Side-chain replacements in a nanobody against a Pseudonocardia WXG100 protein

A glutamate on a target helix, ringed by side chains from the nanobody's CDR2 loop, was the most distinctive residue of the site. The target was a WXG100 family type VII secretion protein from Pseudonocardia, or possibly one domain of it. All structures and outcomes here were predicted by computation, and none was measured.

Target: MTDYPPATMRVSPRALPAMRAAYDRALDDLGAELRALRDVGHLAGPWLGDPVSQETFEFYNRRVMDAPDGPYHALLAYEAELVRVRDQLATMEADYRRTEGENVELWGRRL

Starting nanobody: QVQLQESGGGLVQPGGSLRLSCAASGTIFRLEALGWYRQAPGKERELVASISVRGLTGYAESVEGRFTISRDNVKNTLYLQMNSLKPEDTAMYYCRDFVSGSWGQGTQVTVSS

Predicted starting complex, target first:
Amino acid sequence: MTDYPPATMRVSPRALPAMRAAYDRALDDLGAELRALRDVGHLAGPWLGDPVSQETFEFYNRRVMDAPDGPYHALLAYEAELVRVRDQLATMEADYRRTEGENVELWGRRL
Amino acid sequence: QVQLQESGGGLVQPGGSLRLSCAASGTIFRLEALGWYRQAPGKERELVASISVRGLTGYAESVEGRFTISRDNVKNTLYLQMNSLKPEDTAMYYCRDFVSGSWGQGTQVTVSS
């Protein structure tokens, strides 16, 4: 079992754009799910005004939105982890592109 | 280890405003998925507002339109602007980092005439 930080990654430079794009797509899907969960809790409300609608709304908010170990909170934490990995990939991609730009400039001078 | 410290609580009259702050310290440089909870005496903590790492905000129905969550990534600080305060908003307010699961110690808000 390794003791490395979770944020450390090893990828080939040629795979970086595709991996970063895959994380972007996953984040888009997760953002849609987070928005959907939030909107049920915030926008729908107990619009019928009857006891059954009120109990359903309160149960949803208590179990889904409020609970620290509930699904909304789990997805918020998961989104943060996905962003961290995606940002690492984007930084690595930018560093490789910068290094290639410097090499092209040097090569151009030597021709 | 993330350490969270809330501030900005106090006594205010109904209809008044307060701005809560939550500052992070410790080894984590950024706080990005954050929320405000509150706990009134004899009640469980409830989520009041959340902000996702990418800026999606959410609010409890009881505070929608009156409270605004925001974050300053340069200062590593979370805010809760509370307007049109009601006696029902009286509670201990806690910030939470969803990634670490850390809680602050709380700041008291009391809304009373």

Residues are numbered sequentially along each chain, without an antibody numbering scheme. The glutamate, Glu79, lay on a largely helical face with nonpolar patches, including Leu76 and Val83, among charged residues. Every replacement was made in the nanobody, on the running best, which was initially the starting sequence.

The first design, with histidine in place of Arg54 and tyrosine in place of Leu56, was predicted to bind far worse. In CDR2, Arg54 had formed salt bridges with the target's Asp28 and Glu79, while Leu56 had packed against its Leu34, Arg35 and Arg38. No reliable pose emerged. Histidine, shorter and mostly neutral, probably could not keep those bridges, although either replacement could have been responsible.

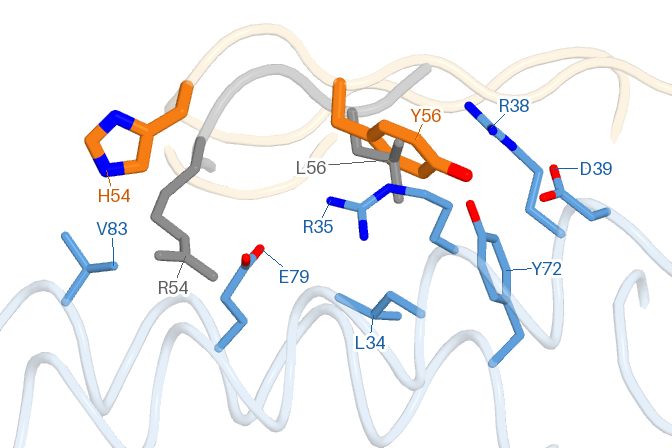
Histidine at 54 and tyrosine at 56, laid onto the earlier pose near target Leu34, Arg38 and Glu79, with old side chains gray, new ones orange and target residues blue. The close-ups each come from a single predicted structure, whose polar contacts are dashed; the text follows the consensus of the predictions, so the two can differ.

Phenylalanine in place of Tyr59, with histidine in place of Phe98, was computed to be highly unfavorable and left the binding mode unresolved. Tyr59 had hydrogen-bonded to the target's His42 through its backbone, which phenylalanine retains. Suspicion therefore fell more on CDR3, where a smaller, polar ring replaced one that had packed on the target's His73 and Leu76.

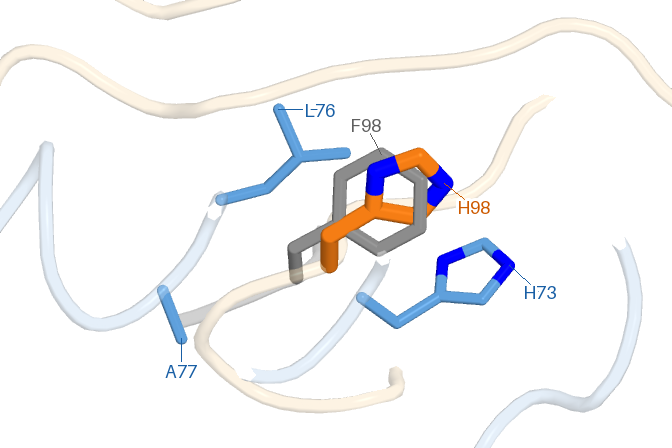
Histidine in place of Phe98, with target His73, Leu76 and Ala77.

Predicted affinity was much lower with arginine in place of Gly58 and proline in place of Phe98, and no convincing complex formed. Gly58, in CDR2, had only grazed the target's Arg38. Arginine there may have met charge repulsion, while proline removed the aromatic ring at 98 and constrained the backbone.

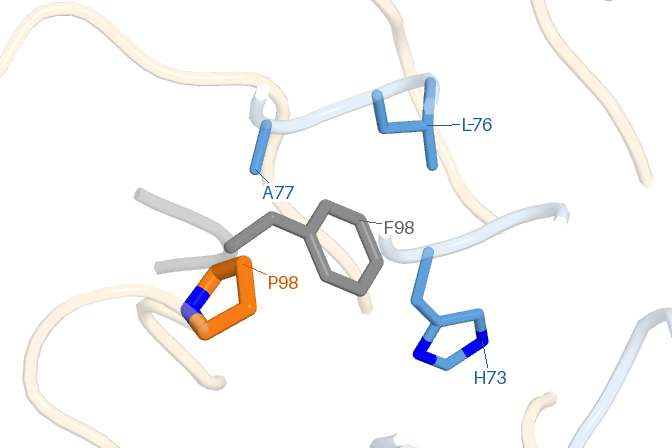
Proline in place of Phe98, laid onto the earlier pose beside target His73, Leu76 and Ala77.

Tyrosine in place of Arg54 and glutamate in place of Gly58 were together predicted to be very harmful. The nanobody could not be placed with confidence. Exchanging a cation for a neutral ring near the target's Asp28 and Glu79, while adding an acid, plausibly spoiled the charge match.

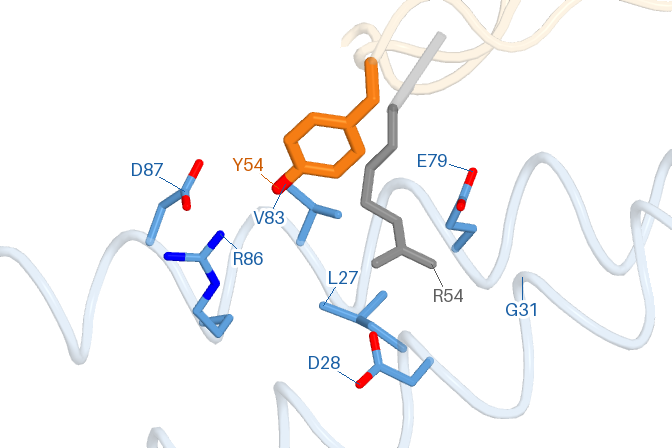
Tyrosine in place of Arg54, laid onto the earlier pose near target Leu27, Asp28, Glu79 and Val83.

A design with threonine in place of Ser52 was predicted to bind far worse. The serine, in CDR2, had hydrogen-bonded to the target's Glu79. Threonine keeps the hydroxyl and adds only a methyl group, yet no dependable pose remained, suggesting very little room at this position.

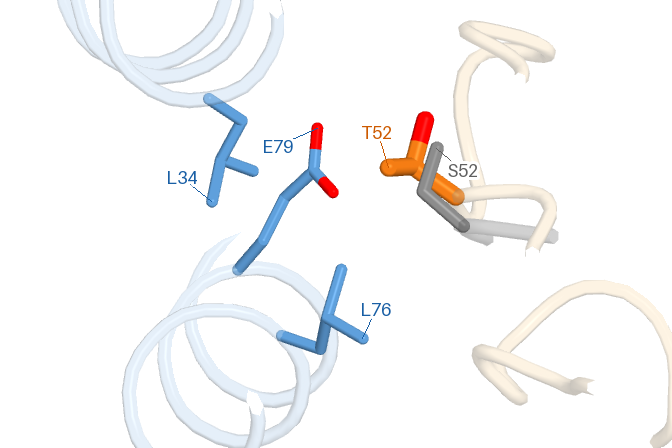
Threonine in place of Ser52, with target Leu34, Leu76 and Glu79.

Combining tyrosine in place of Arg54 with glutamate in place of Phe98 was computed to be strongly unfavorable, with no trustworthy pose. The pair removed the cation facing the target's Glu79 and put a charge beside its nonpolar Leu76. Either could explain the result, and the starting sequence remained the running best.

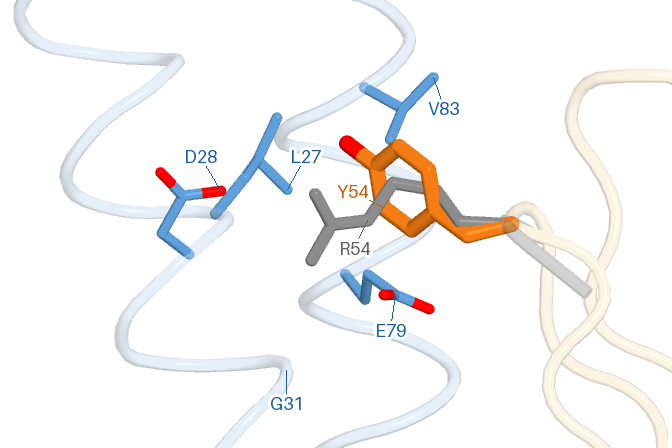
Tyrosine in place of Arg54, overlaid on the earlier pose with target Leu27, Asp28 and Glu79.

With tyrosine in place of Phe98 and threonine in place of Val99, predicted affinity was higher, and the design became the running best. Tyr98 kept the packing on the target's His73 and Leu76 and added a hydrogen bond to His73. Thr99, like the valine, only brushed the helix around target Ala77 and Ala80. Elsewhere, nanobody Leu31 gained packing on Arg84, while Tyr37 lost its packing on His73 and Arg54 its bridge to Asp28. The hydroxyl added to the ring was a plausible cause, though it was not tested alone.

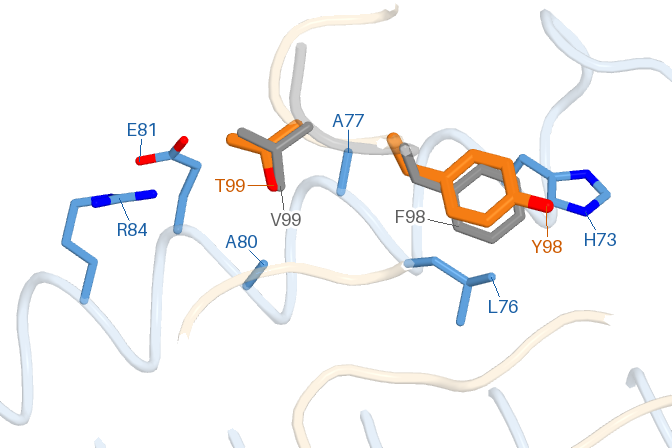
Tyrosine at 98 and threonine at 99, with target His73, Leu76, Ala77, Ala80 and Arg84.

Methionine in place of Arg96 was predicted to be helpful and was carried forward. This CDR3 arginine had packed on the target's loop residue Pro68 and hydrogen-bonded to its backbone, whereas methionine made only glancing contact. The contacts did not explain the gain. One possibility is that a neutral side chain cost less to shield from water.

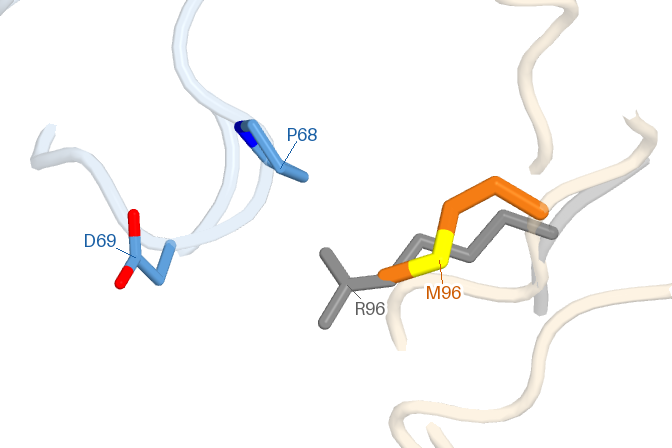
Methionine in place of Arg96, with target Pro68 and Asp69.

Tyrosine in place of Ser52, with proline in place of Thr99, was computed to be very unfavorable and yielded no credible complex. In the running best, Ser52 lay only lightly against the target's Leu76 and Glu79, and Thr99 was similarly peripheral. A ring probably crowded a position that had not accepted threonine, though proline may also have distorted CDR3.

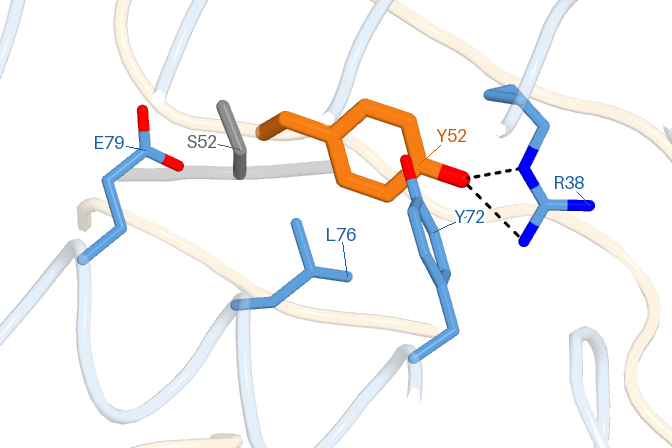
Tyrosine in place of Ser52, with target Arg38, Tyr72, Leu76 and Glu79.

The design with aspartate in place of Ala33 and alanine in place of Tyr59 was predicted to bind much worse, and its pose was uncertain. Ala33, in CDR1, had packed on the target's Leu76, an unpromising neighbor for a carboxylate. Tyr59 by then scarcely reached the target's His42, but its ring may have supported the nanobody's own fold.

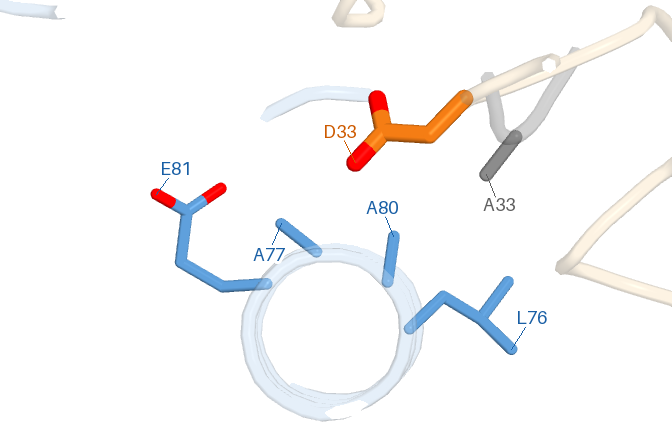
Aspartate in place of Ala33, with target Leu76, Ala77, Ala80 and Glu81.

Tyrosines in place of both Leu31 and Gly58 were computed to be favorable, giving a new running best. In CDR1, Leu31 had packed on the target's Arg84 and made a backbone hydrogen bond to it. Tyr31 lost that bond but packed across Val83, Arg84 and Asp87 and hydrogen-bonded to Asp87. Where Gly58 had offered almost nothing, Tyr58 packed on the target's Arg38, Met65, Asp66 and Tyr72 and hydrogen-bonded to Asp66. Each ring thus covered more surface and brought its hydroxyl to an aspartate, so both may have contributed. Meanwhile, nanobody Ser50 gained contact with His73 and Ser52 with Leu76, as Leu47 and Tyr98 lost their respective packing on those target residues.

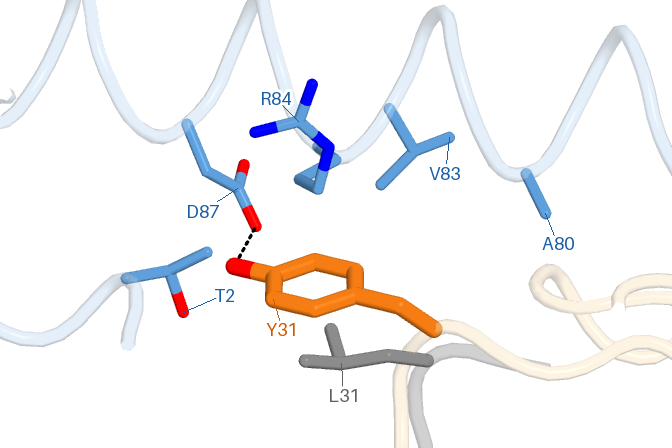
Tyrosine in place of Leu31, with target Ala80, Val83, Arg84 and Asp87.

Predicted affinity was far lower with asparagine in place of Tyr31 and phenylalanine in place of Ser52. No reliable pose was obtained. Asparagine was probably too short to span the target's Val83 to Asp87, while phenylalanine added bulk by its Leu76 and removed the hydroxyl that had bonded to Glu79.

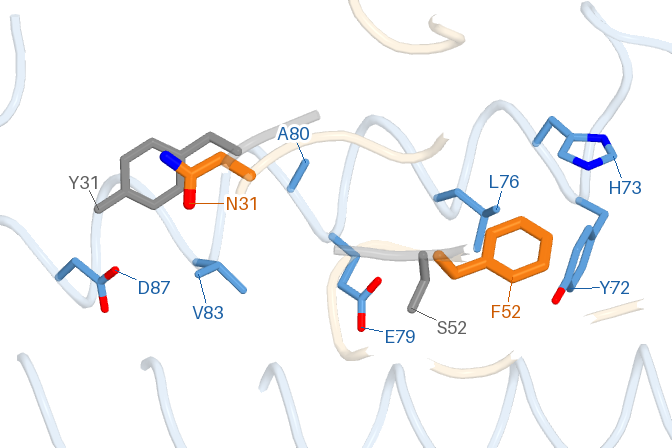
Phenylalanine at 52 and asparagine at 31, laid onto the earlier pose with target Leu76, Glu79, Val83 and Asp87.

Tyrosine in place of Leu56 and leucine in place of Thr99 were jointly predicted to be very harmful. Neither new residue kept steady contact with the target, so the packing on its Leu34, Arg35 and Arg38 disappeared, as did that of nanobody Val53 on Glu79. Since Thr99 had touched little, a poor fit at 56 was the likelier explanation.

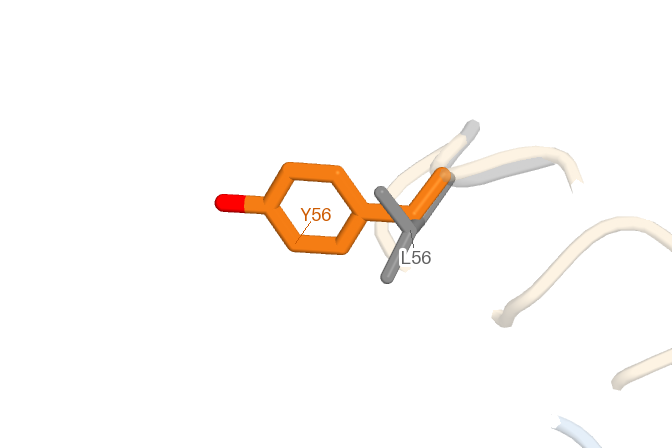
Tyrosine in place of Leu56, with the old binder laid onto the new pose and no target residue close enough to draw.

Glutamine in place of Ile28 was predicted to be harmless, with about the same outcome as the running best, and was not kept. The CDR1 isoleucine had made no lasting target contact, and glutamine only skimmed the target's Arg84, consistent with a position on the rim.

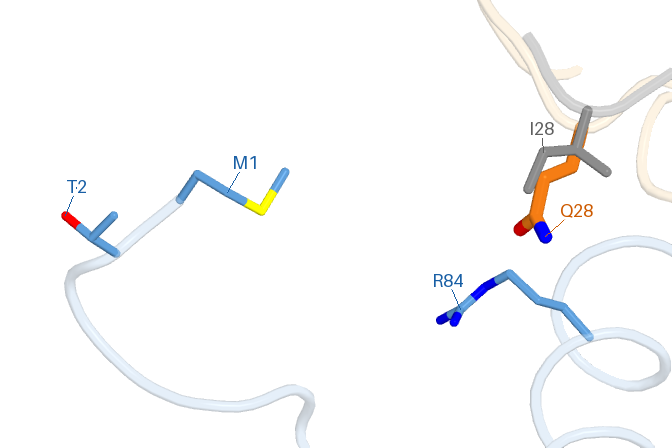
Glutamine in place of Ile28, with target Met1, Thr2 and Arg84.

A design carrying tryptophan in place of Ser52 and valine in place of Thr57 was predicted to bind far worse, with no well-defined complex. Thr57 had bonded to the target's Arg38 through its backbone, which valine could in principle still do. Tryptophan in the narrow space by target Leu76 and Glu79 was the more probable cause.

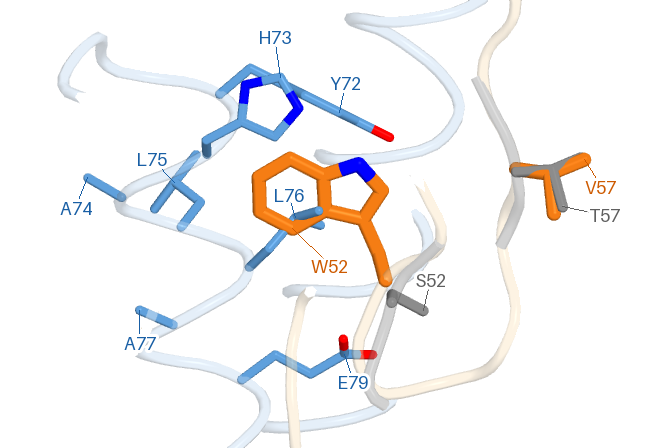
Tryptophan at 52 and valine at 57, laid onto the earlier pose with target Tyr72, His73, Leu76 and Glu79.

Arginine in place of Tyr31, with asparagine in place of Ser50, was computed to be unfavorable. Arg31 formed a salt bridge with the target's Asp87 but gave up the ring's packing. In CDR2, Asn50 packed on target Leu76 instead of hydrogen-bonding to His73. Nanobody Tyr98 also regained Leu76 while losing Pro68 and its bond to His73, and Ser52 lost Leu76. The new contacts apparently did not repay these losses.

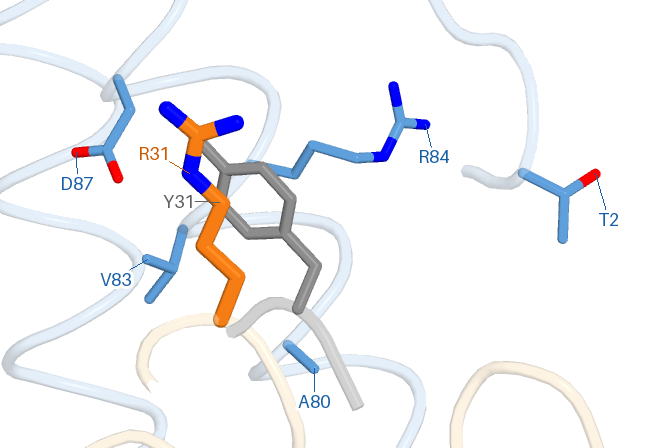
Arginine in place of Tyr31, with target Ala80, Val83, Arg84 and Asp87.

The best design overall carried Tyr31, Tyr58, Met96, Tyr98 and Thr99. It was predicted to bind far better than the starting nanobody, with a confidently modelled interface.

Final nanobody: QVQLQESGGGLVQPGGSLRLSCAASGTIFRYEALGWYRQAPGKERELVASISVRGLTYYAESVEGRFTISRDNVKNTLYLQMNSLKPEDTAMYYCMDYTSGSWGQGTQVTVSS

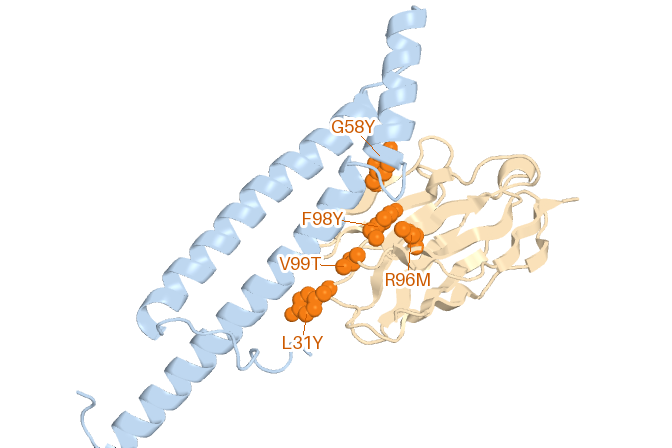
The final complex, with the target pale blue, the binder pale orange and side chains that differ from the start as orange spheres.

The predictions favored tyrosines that both packed and hydrogen-bonded, with nanobody position 31 facing target Asp87, 58 facing Asp66 and 98 facing His73. They also favored methionine over arginine at 96. Between these positions, the best design retained small residues at Ala33, Ser50 and Ser52 against the target's His73, Leu76 and Glu79, a long cation at Arg54 for Glu79, and aliphatic packing from Val53 near target Val83 and Leu56 near target Leu34. The clearest change to avoid was enlarging Ser52, where even threonine alone was predicted to be very harmful. On the weaker evidence of paired replacements, the predictions also disfavored losing Arg54, placing tyrosine at 56, introducing charge at 33 or 58, and giving up tyrosine at 31 or a benzene-type ring at 98.